# Antibody variants against a Planctomycetota recombination and DNA repair protein

The target is a recombination and DNA repair protein from Planctomycetota, or possibly one domain of it.

Target sequence: MTSESPKSPEWTEREPESDPMRTAFVAAIEALRPGEVVSYGDVAARAGYPRRHRAVGQLLGASSDALPWWRVVYNDGRLPPVNPSLQEQRLLEEGVIMKRLRVLKSPLGRFAPALQSELVDPAQDL

Starting antibody Fv, numbered sequentially along each chain: VH: QVQLVQSGAEVKKPGASVKVSCKASGYKFRYSPIHWVRQAPGQGLEWMGRISTDNGKTKYAPRLQDRVTMTRDTSTSTVYMELSSLRSEDTAVYYCARHEDRHDRFYWGQGTTVTVSS VL: DVVMTQSPLSLPVTLGQPASISCKSSQSLVYKDGNNFLHWFQQRPGQSPRRLIYKASNRDSGVPDRFSGSGSGTDFTLKISRVEAEDVGVYYCMQDLQFPYTFGQGTRLEIK

Every structure and binding outcome described here comes from computation, and none has been measured experimentally.

## 1. H:p.Tyr31Ser and H:p.His103Leu

With H:p.Tyr31Ser and H:p.His103Leu, the modelled interface deteriorates sharply (H: and L: mark the antibody's heavy and light chains; unprefixed residues are the target's). H:Tyr31, in CDR-H1, rests against Ala66, Leu67, Pro68 and Trp70, while its backbone hydrogen-bonds to Arg90. H:His103, in CDR-H3, touches Ser64. Serine probably covers the largely nonpolar patch poorly, but the mutant cannot be placed reliably. The starting design remains the incumbent.

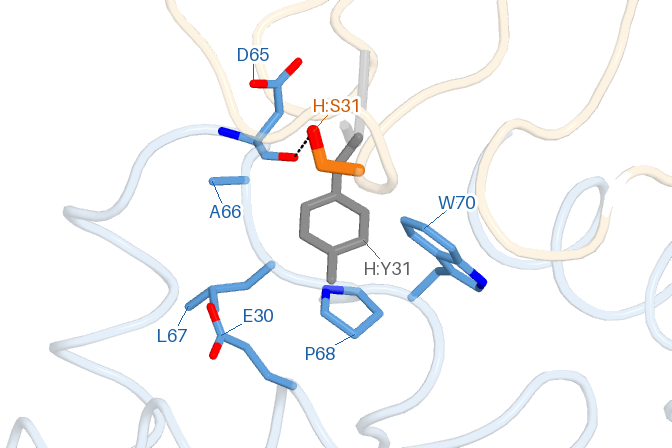
H:p.Tyr31Ser is shown with the old side chain gray, the new one orange, and target residues including Ala66, Leu67, Pro68 and Trp70 blue. Dashes in these pictures mark polar contacts in a single prediction; the text goes by what most predictions agree on, which may be fewer bonds.

## 2. H:p.Tyr27His and H:p.Tyr31Leu

The CDR-H1 pair H:p.Tyr27His and H:p.Tyr31Leu ranks far worse than the incumbent. H:Tyr27 only grazes Asp65, so suspicion falls on position 31, where leucine keeps hydrophobicity but lacks a flat ring. Without a dependable structure, that remains an inference.

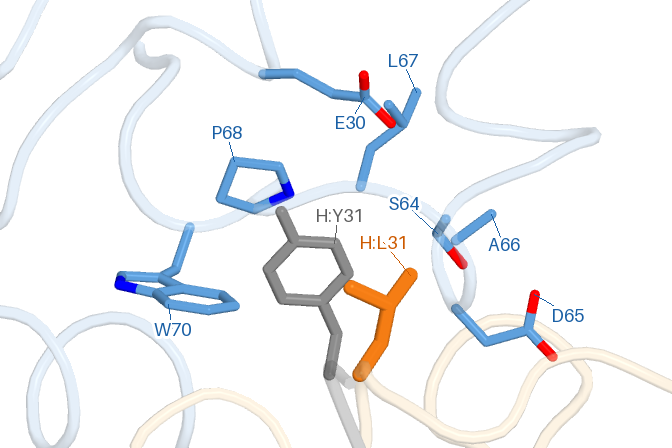
H:p.Tyr31Leu is overlaid on the incumbent's pose beside Ala66, Leu67, Pro68 and Trp70.

## 3. H:p.Lys28Asn and H:p.Arg30Lys

Combining H:p.Lys28Asn and H:p.Arg30Lys is expected to reduce affinity. In CDR-H1, H:Lys28 forms a salt bridge with Glu30 and leans on Ala66, whereas H:Arg30 has no persistent partner. Neutral asparagine cannot keep that bridge, but the mutant's placement is uncertain and the cause unresolved.

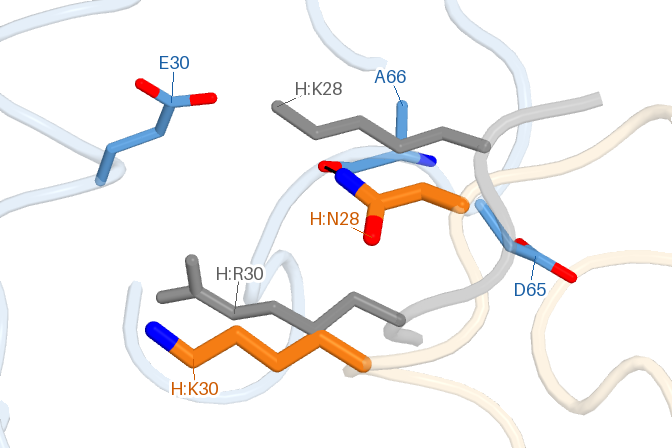
H:p.Lys28Asn and H:p.Arg30Lys appear with Glu30, Asp65 and Ala66.

## 4. H:p.Ser52Tyr and H:p.Asp101Glu

The mutant carrying H:p.Ser52Tyr and H:p.Asp101Glu ranks far better and becomes the incumbent. In CDR-H2, H:Ser52 has no lasting contact, while the larger tyrosine lies against Arg90 and Glu93. In CDR-H3, H:Glu101 keeps aspartate's Arg90 salt bridge, Leu86 contact and backbone hydrogen bond to Asn83. It adds a backbone bond to Asp65, though the negative charges now sit close together.

Elsewhere, H:Asp54 pairs with Arg90, H:Tyr31 reaches Asp65, and L:Lys32 meets Leu101. Fuller enclosure of Arg90 plausibly helps, but neither replacement can be credited alone.

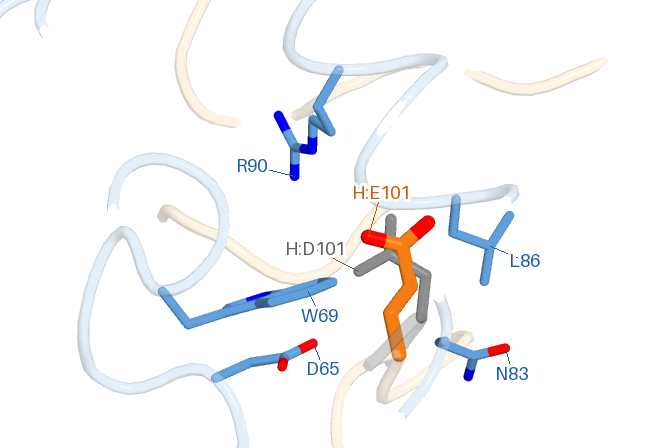
H:p.Asp101Glu is drawn among Asp65, Trp69, Asn83, Leu86 and Arg90.

## 5. H:p.Tyr31Lys and L:p.Tyr101Asp

Together, H:p.Tyr31Lys and L:p.Tyr101Asp make a much poorer predicted binder. No trustworthy arrangement emerges. Lysine would bring charge to the patch around Pro68 and Trp70, a likely mismatch. L:Tyr101, in CDR-L3, only brushes Gln89, although its replacement may also contribute.

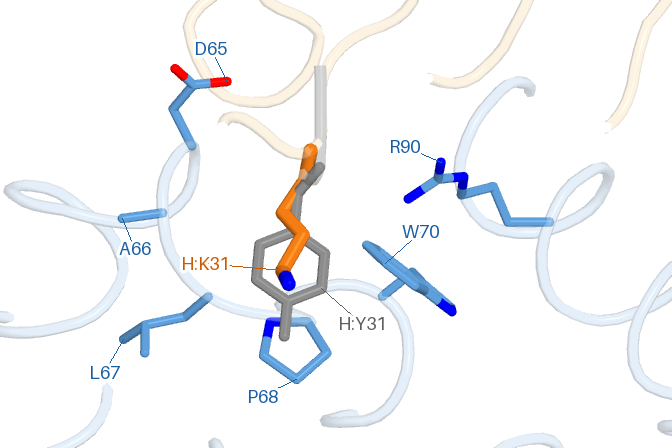
H:p.Tyr31Lys is shown with the stretch from Asp65 to Pro68, plus Trp70 and Arg90.

## 6. H:p.Glu101Lys and L:p.Phe99Thr

After H:p.Glu101Lys and L:p.Phe99Thr, the modelled interaction gets far weaker. L:Phe99, in CDR-L3, has no consistent target contact in the incumbent, but H:Glu101 pairs with Arg90. Reversing that charge would presumably turn attraction into repulsion, though the new contacts cannot be assigned.

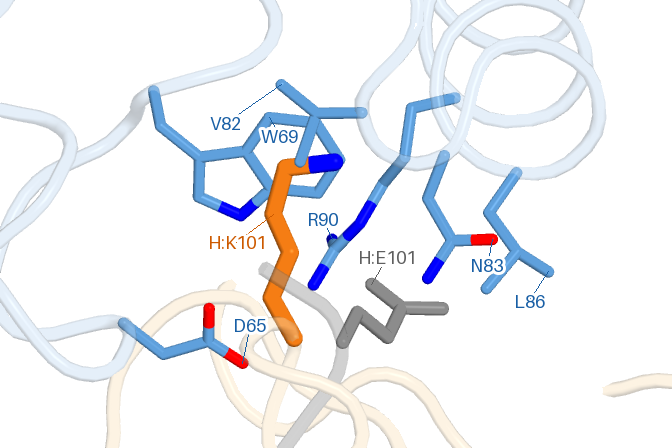
H:p.Glu101Lys is superimposed on the incumbent's pose near Asp65, Asn83, Leu86 and Arg90.

## 7. H:p.Ser32Arg and H:p.Tyr52Lys

Introducing H:p.Ser32Arg and H:p.Tyr52Lys is expected to reduce affinity greatly. Small H:Ser32, in CDR-H1, hydrogen-bonds to Asp65, and arginine may be too bulky there despite its complementary charge. Lysine at position 52 removes the ring lying against Arg90 and Glu93 and could repel Arg90. Both readings are tentative because the mutant's pose is unsettled.

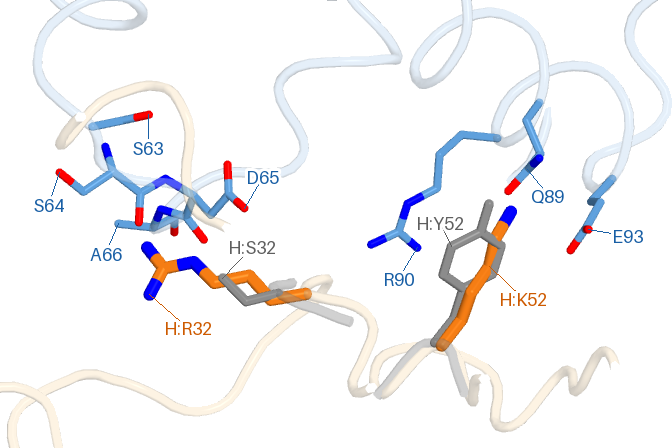
H:p.Ser32Arg and H:p.Tyr52Lys are laid over the incumbent's pose with Asp65, Gln89, Arg90 and Glu93.

## 8. H:p.Tyr31Trp and H:p.Glu101Tyr

With H:p.Tyr31Trp and H:p.Glu101Tyr, the design ranks far worse. Tryptophan may overfill the space beside Pro68 and Trp70, and tyrosine cannot supply the Arg90 salt bridge. The geometry is unreliable, and this pairing leaves open whether tryptophan alone would be tolerated.

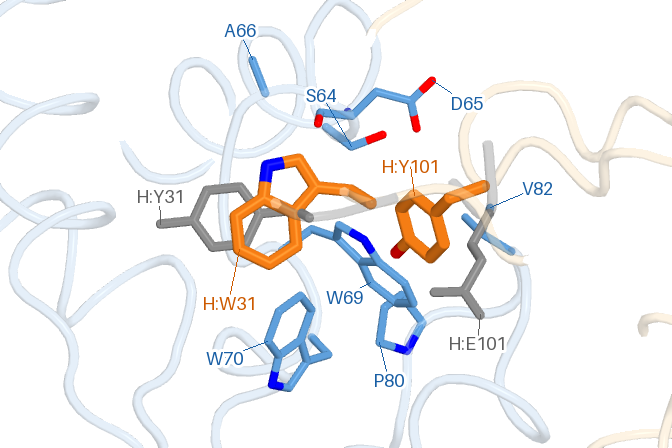
H:p.Tyr31Trp and H:p.Glu101Tyr appear with Asp65, Ala66, Trp69, Trp70 and Val82.

## 9. H:p.Lys28Thr and H:p.His99Arg

With H:p.Lys28Thr and H:p.His99Arg, the modelled interface improves, and both are carried forward. H:Thr28 keeps the Ala66 contact but gives up the Glu30 salt bridge and a hydrogen bond to the Ala66 backbone. In CDR-H3, H:His99 only skims Asp65 and Leu86, whereas arginine settles against Leu86, perhaps thanks to its longer reach. The Glu30 bridge is thus dispensable here, a caution against blaming its loss for mutant 3.

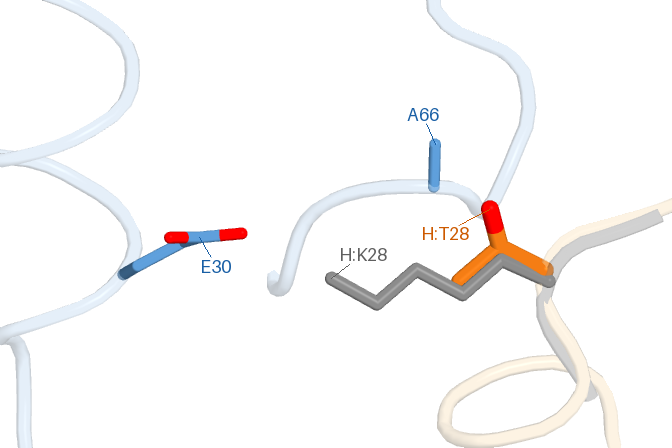
H:p.Lys28Thr is shown beside Glu30 and Ala66.

## 10. H:p.Arg102His and H:p.His103Ser

The CDR-H3 replacements H:p.Arg102His and H:p.His103Ser yield a poorer predicted binder. H:His102 retains arginine's hydrogen bonds and its contacts with Leu60, Trp69 and Val82, but loses Ser64. H:Ser103 trades a Ser64 contact and a bond to the Gly61 backbone for hydrogen bonds to Asp65.

Meanwhile, H:Arg50 and H:Tyr52 gain bonds to Gln89, H:Glu101 meets Trp69, and H:Asp54 no longer sits near like-charged Glu94. Thinner coverage around Ser64 may outweigh these gains, but the contacts do not clearly explain the result.

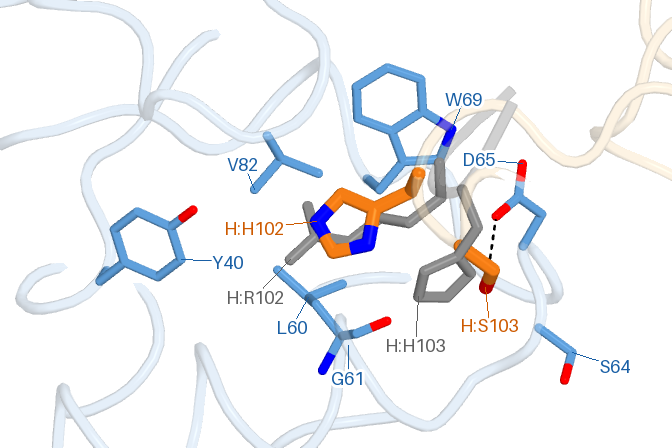
H:p.Arg102His and H:p.His103Ser are drawn with Leu60, Gly61, Ser64, Asp65, Trp69 and Val82.

## 11. H:p.Arg102Tyr and L:p.Phe37Leu

Pairing H:p.Arg102Tyr with L:p.Phe37Leu is expected to enhance affinity, and this mutant takes over as incumbent. H:Tyr102 drops the hydrogen bonds to Leu60 and Asp65 but nestles among Leu60, Ser64, Trp69, Val82 and now Gly61. A ring plausibly suits this mostly nonpolar surface better than a charged group.

In CDR-L1, L:Leu37 scarcely reaches Ser85, which phenylalanine rests against. Elsewhere, H:Asp104 hydrogen-bonds to Asn83, L:Tyr31 bonds to the Pro84 backbone, and H:Glu100 loses its close approach to like-charged Asp65. The benefit could come from either replacement or both.

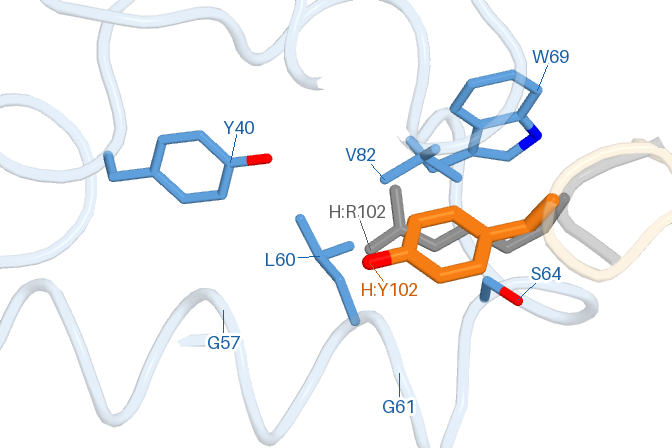
H:p.Arg102Tyr is shown among Leu60, Gly61, Ser64, Trp69 and Val82.

## 12. H:p.His103Asn and L:p.Tyr31Lys

When H:p.His103Asn joins L:p.Tyr31Lys, the modelled interface deteriorates severely. In the incumbent, H:His103 touches Gly61 and bonds to its backbone. L:Tyr31, in CDR-L1, covers Pro84, Ser85 and Leu101 while hydrogen-bonding to Glu88 and the Pro84 backbone. Lysine might pair with Glu88 but probably cannot replace the ring's packing; the predicted complex is too uncertain to tell.

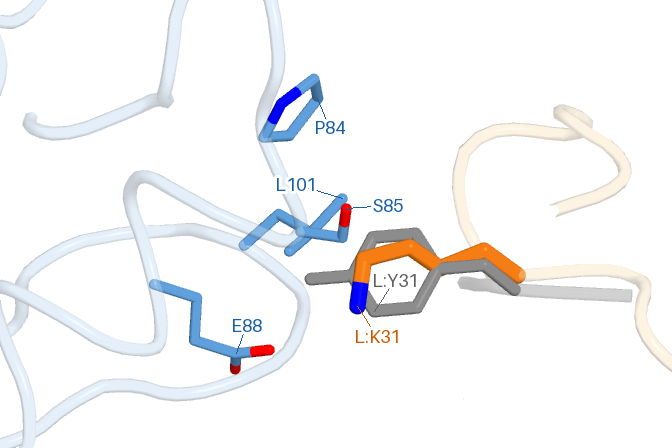
L:p.Tyr31Lys is overlaid on the incumbent's pose beside Pro84, Ser85, Glu88 and Leu101.

## 13. H:p.Glu100Asn and L:p.Tyr31Leu

The mutant with H:p.Glu100Asn and L:p.Tyr31Leu ranks worse. In CDR-H3, position 100 switches its hydrogen bond from Ser64 to Asp65. L:Leu31 still touches Ser85 and Leu101 but loses Pro84 and, lacking a hydroxyl, tyrosine's hydrogen bonds. Nearby, L:Lys32 loses its Glu88 salt bridge and L:Asp33 leaves Pro84.

This loosening may outweigh the heavy chain's gains: H:Thr28 and H:Tyr31 touch Asp65, H:Asp104 rests against Asn83, and H:Asp54 moves clear of Glu94.

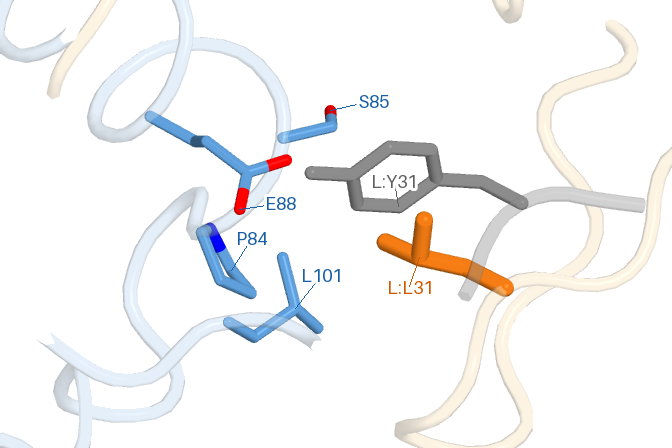
L:p.Tyr31Leu appears with Pro84, Ser85, Glu88 and Leu101.

## 14. H:p.Lys57Ala and H:p.Tyr102Phe

With H:p.Lys57Ala and H:p.Tyr102Phe, the modelled interaction is essentially unchanged, so the incumbent stays. Phenylalanine reproduces tyrosine's contacts, suggesting that the ring matters more than the hydroxyl. In CDR-H2, alanine gives up the hydrogen bond from H:Lys57 to the Glu93 backbone at little apparent cost, unless the replacements offset each other.

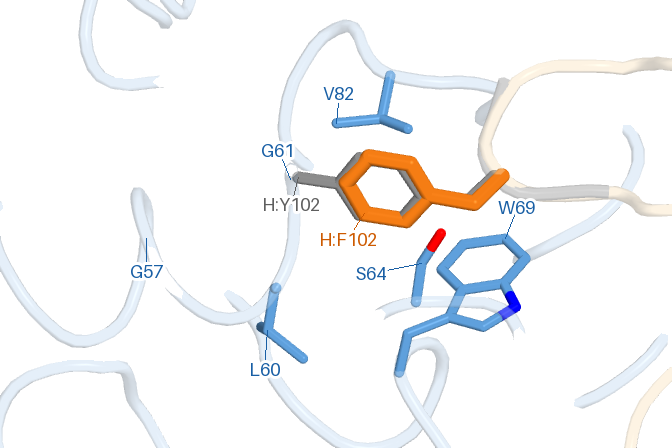
H:p.Tyr102Phe is drawn with Gly57, Leu60, Gly61, Ser64, Trp69 and Val82.

## 15. H:p.Asp104Gln and L:p.Tyr31Val

The combination of H:p.Asp104Gln and L:p.Tyr31Val is a far poorer predicted binder. The longer glutamine may disturb the CDR-H3 hydrogen bond to Asn83, while valine has no hydroxyl for Glu88 and is probably too short to span Pro84, Ser85 and Leu101. No credible pose is available to check either idea.

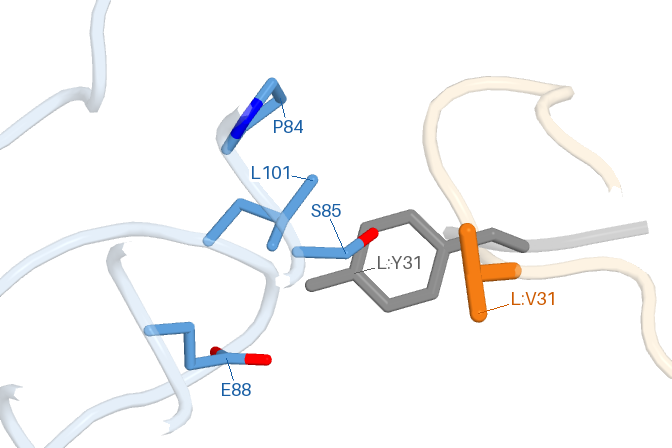
L:p.Tyr31Val is shown near Pro84, Ser85, Glu88 and Leu101.

## The resulting design and what the target favors

Mutant 11 is the best overall and ranks far better than the start, with a confidently predicted interface. It carries H:p.Lys28Thr, H:p.Ser52Tyr, H:p.His99Arg, H:p.Asp101Glu, H:p.Arg102Tyr and L:p.Phe37Leu.

Final sequence: VH: QVQLVQSGAEVKKPGASVKVSCKASGYTFRYSPIHWVRQAPGQGLEWMGRIYTDNGKTKYAPRLQDRVTMTRDTSTSTVYMELSSLRSEDTAVYYCARREEYHDRFYWGQGTTVTVSS VL: DVVMTQSPLSLPVTLGQPASISCKSSQSLVYKDGNNLLHWFQQRPGQSPRRLIYKASNRDSGVPDRFSGSGSGTDFTLKISRVEAEDVGVYYCMQDLQFPYTFGQGTRLEIK

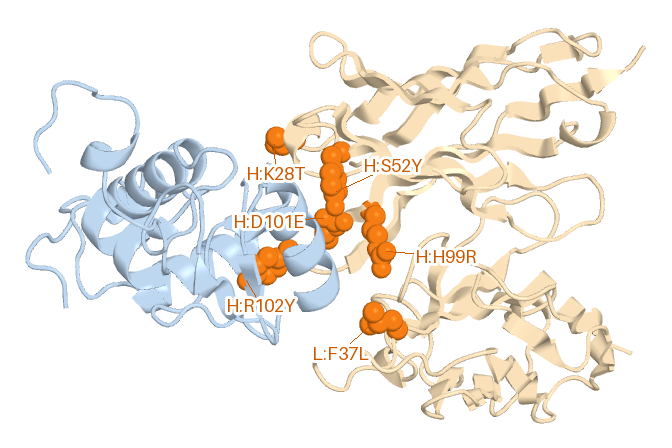
The whole final complex shows the target in pale blue and the antibody in pale orange, with side chains that differ from the start as orange spheres.

Because replacements come in pairs, each position's preference is an inference. The predictions favor aromatic rings across the interface: H:Tyr31 on the patch around Pro68 and Trp70, H:Tyr52 against Arg90 and Glu93, and tyrosine or phenylalanine at H:102 beside Leu60, Trp69 and Val82. At L:31 they favor tyrosine, which combines packing with hydrogen bonds to Pro84 and Glu88.

The favored designs also match charges, with H:Glu101 and H:Asp54 facing Arg90, H:Arg50 facing Glu93, H:Arg98 facing Asp65, and L:Lys32 facing Glu88. H:Thr28 on Ala66 and H:Arg99 on Leu86 do well together, and every mutant that replaces H:His103 ranks worse. The predictions argue against small or aliphatic residues at position 31 of either chain, against removing the acid at H:101, and against lysine in place of H:Tyr31, H:Tyr52 or L:Tyr31.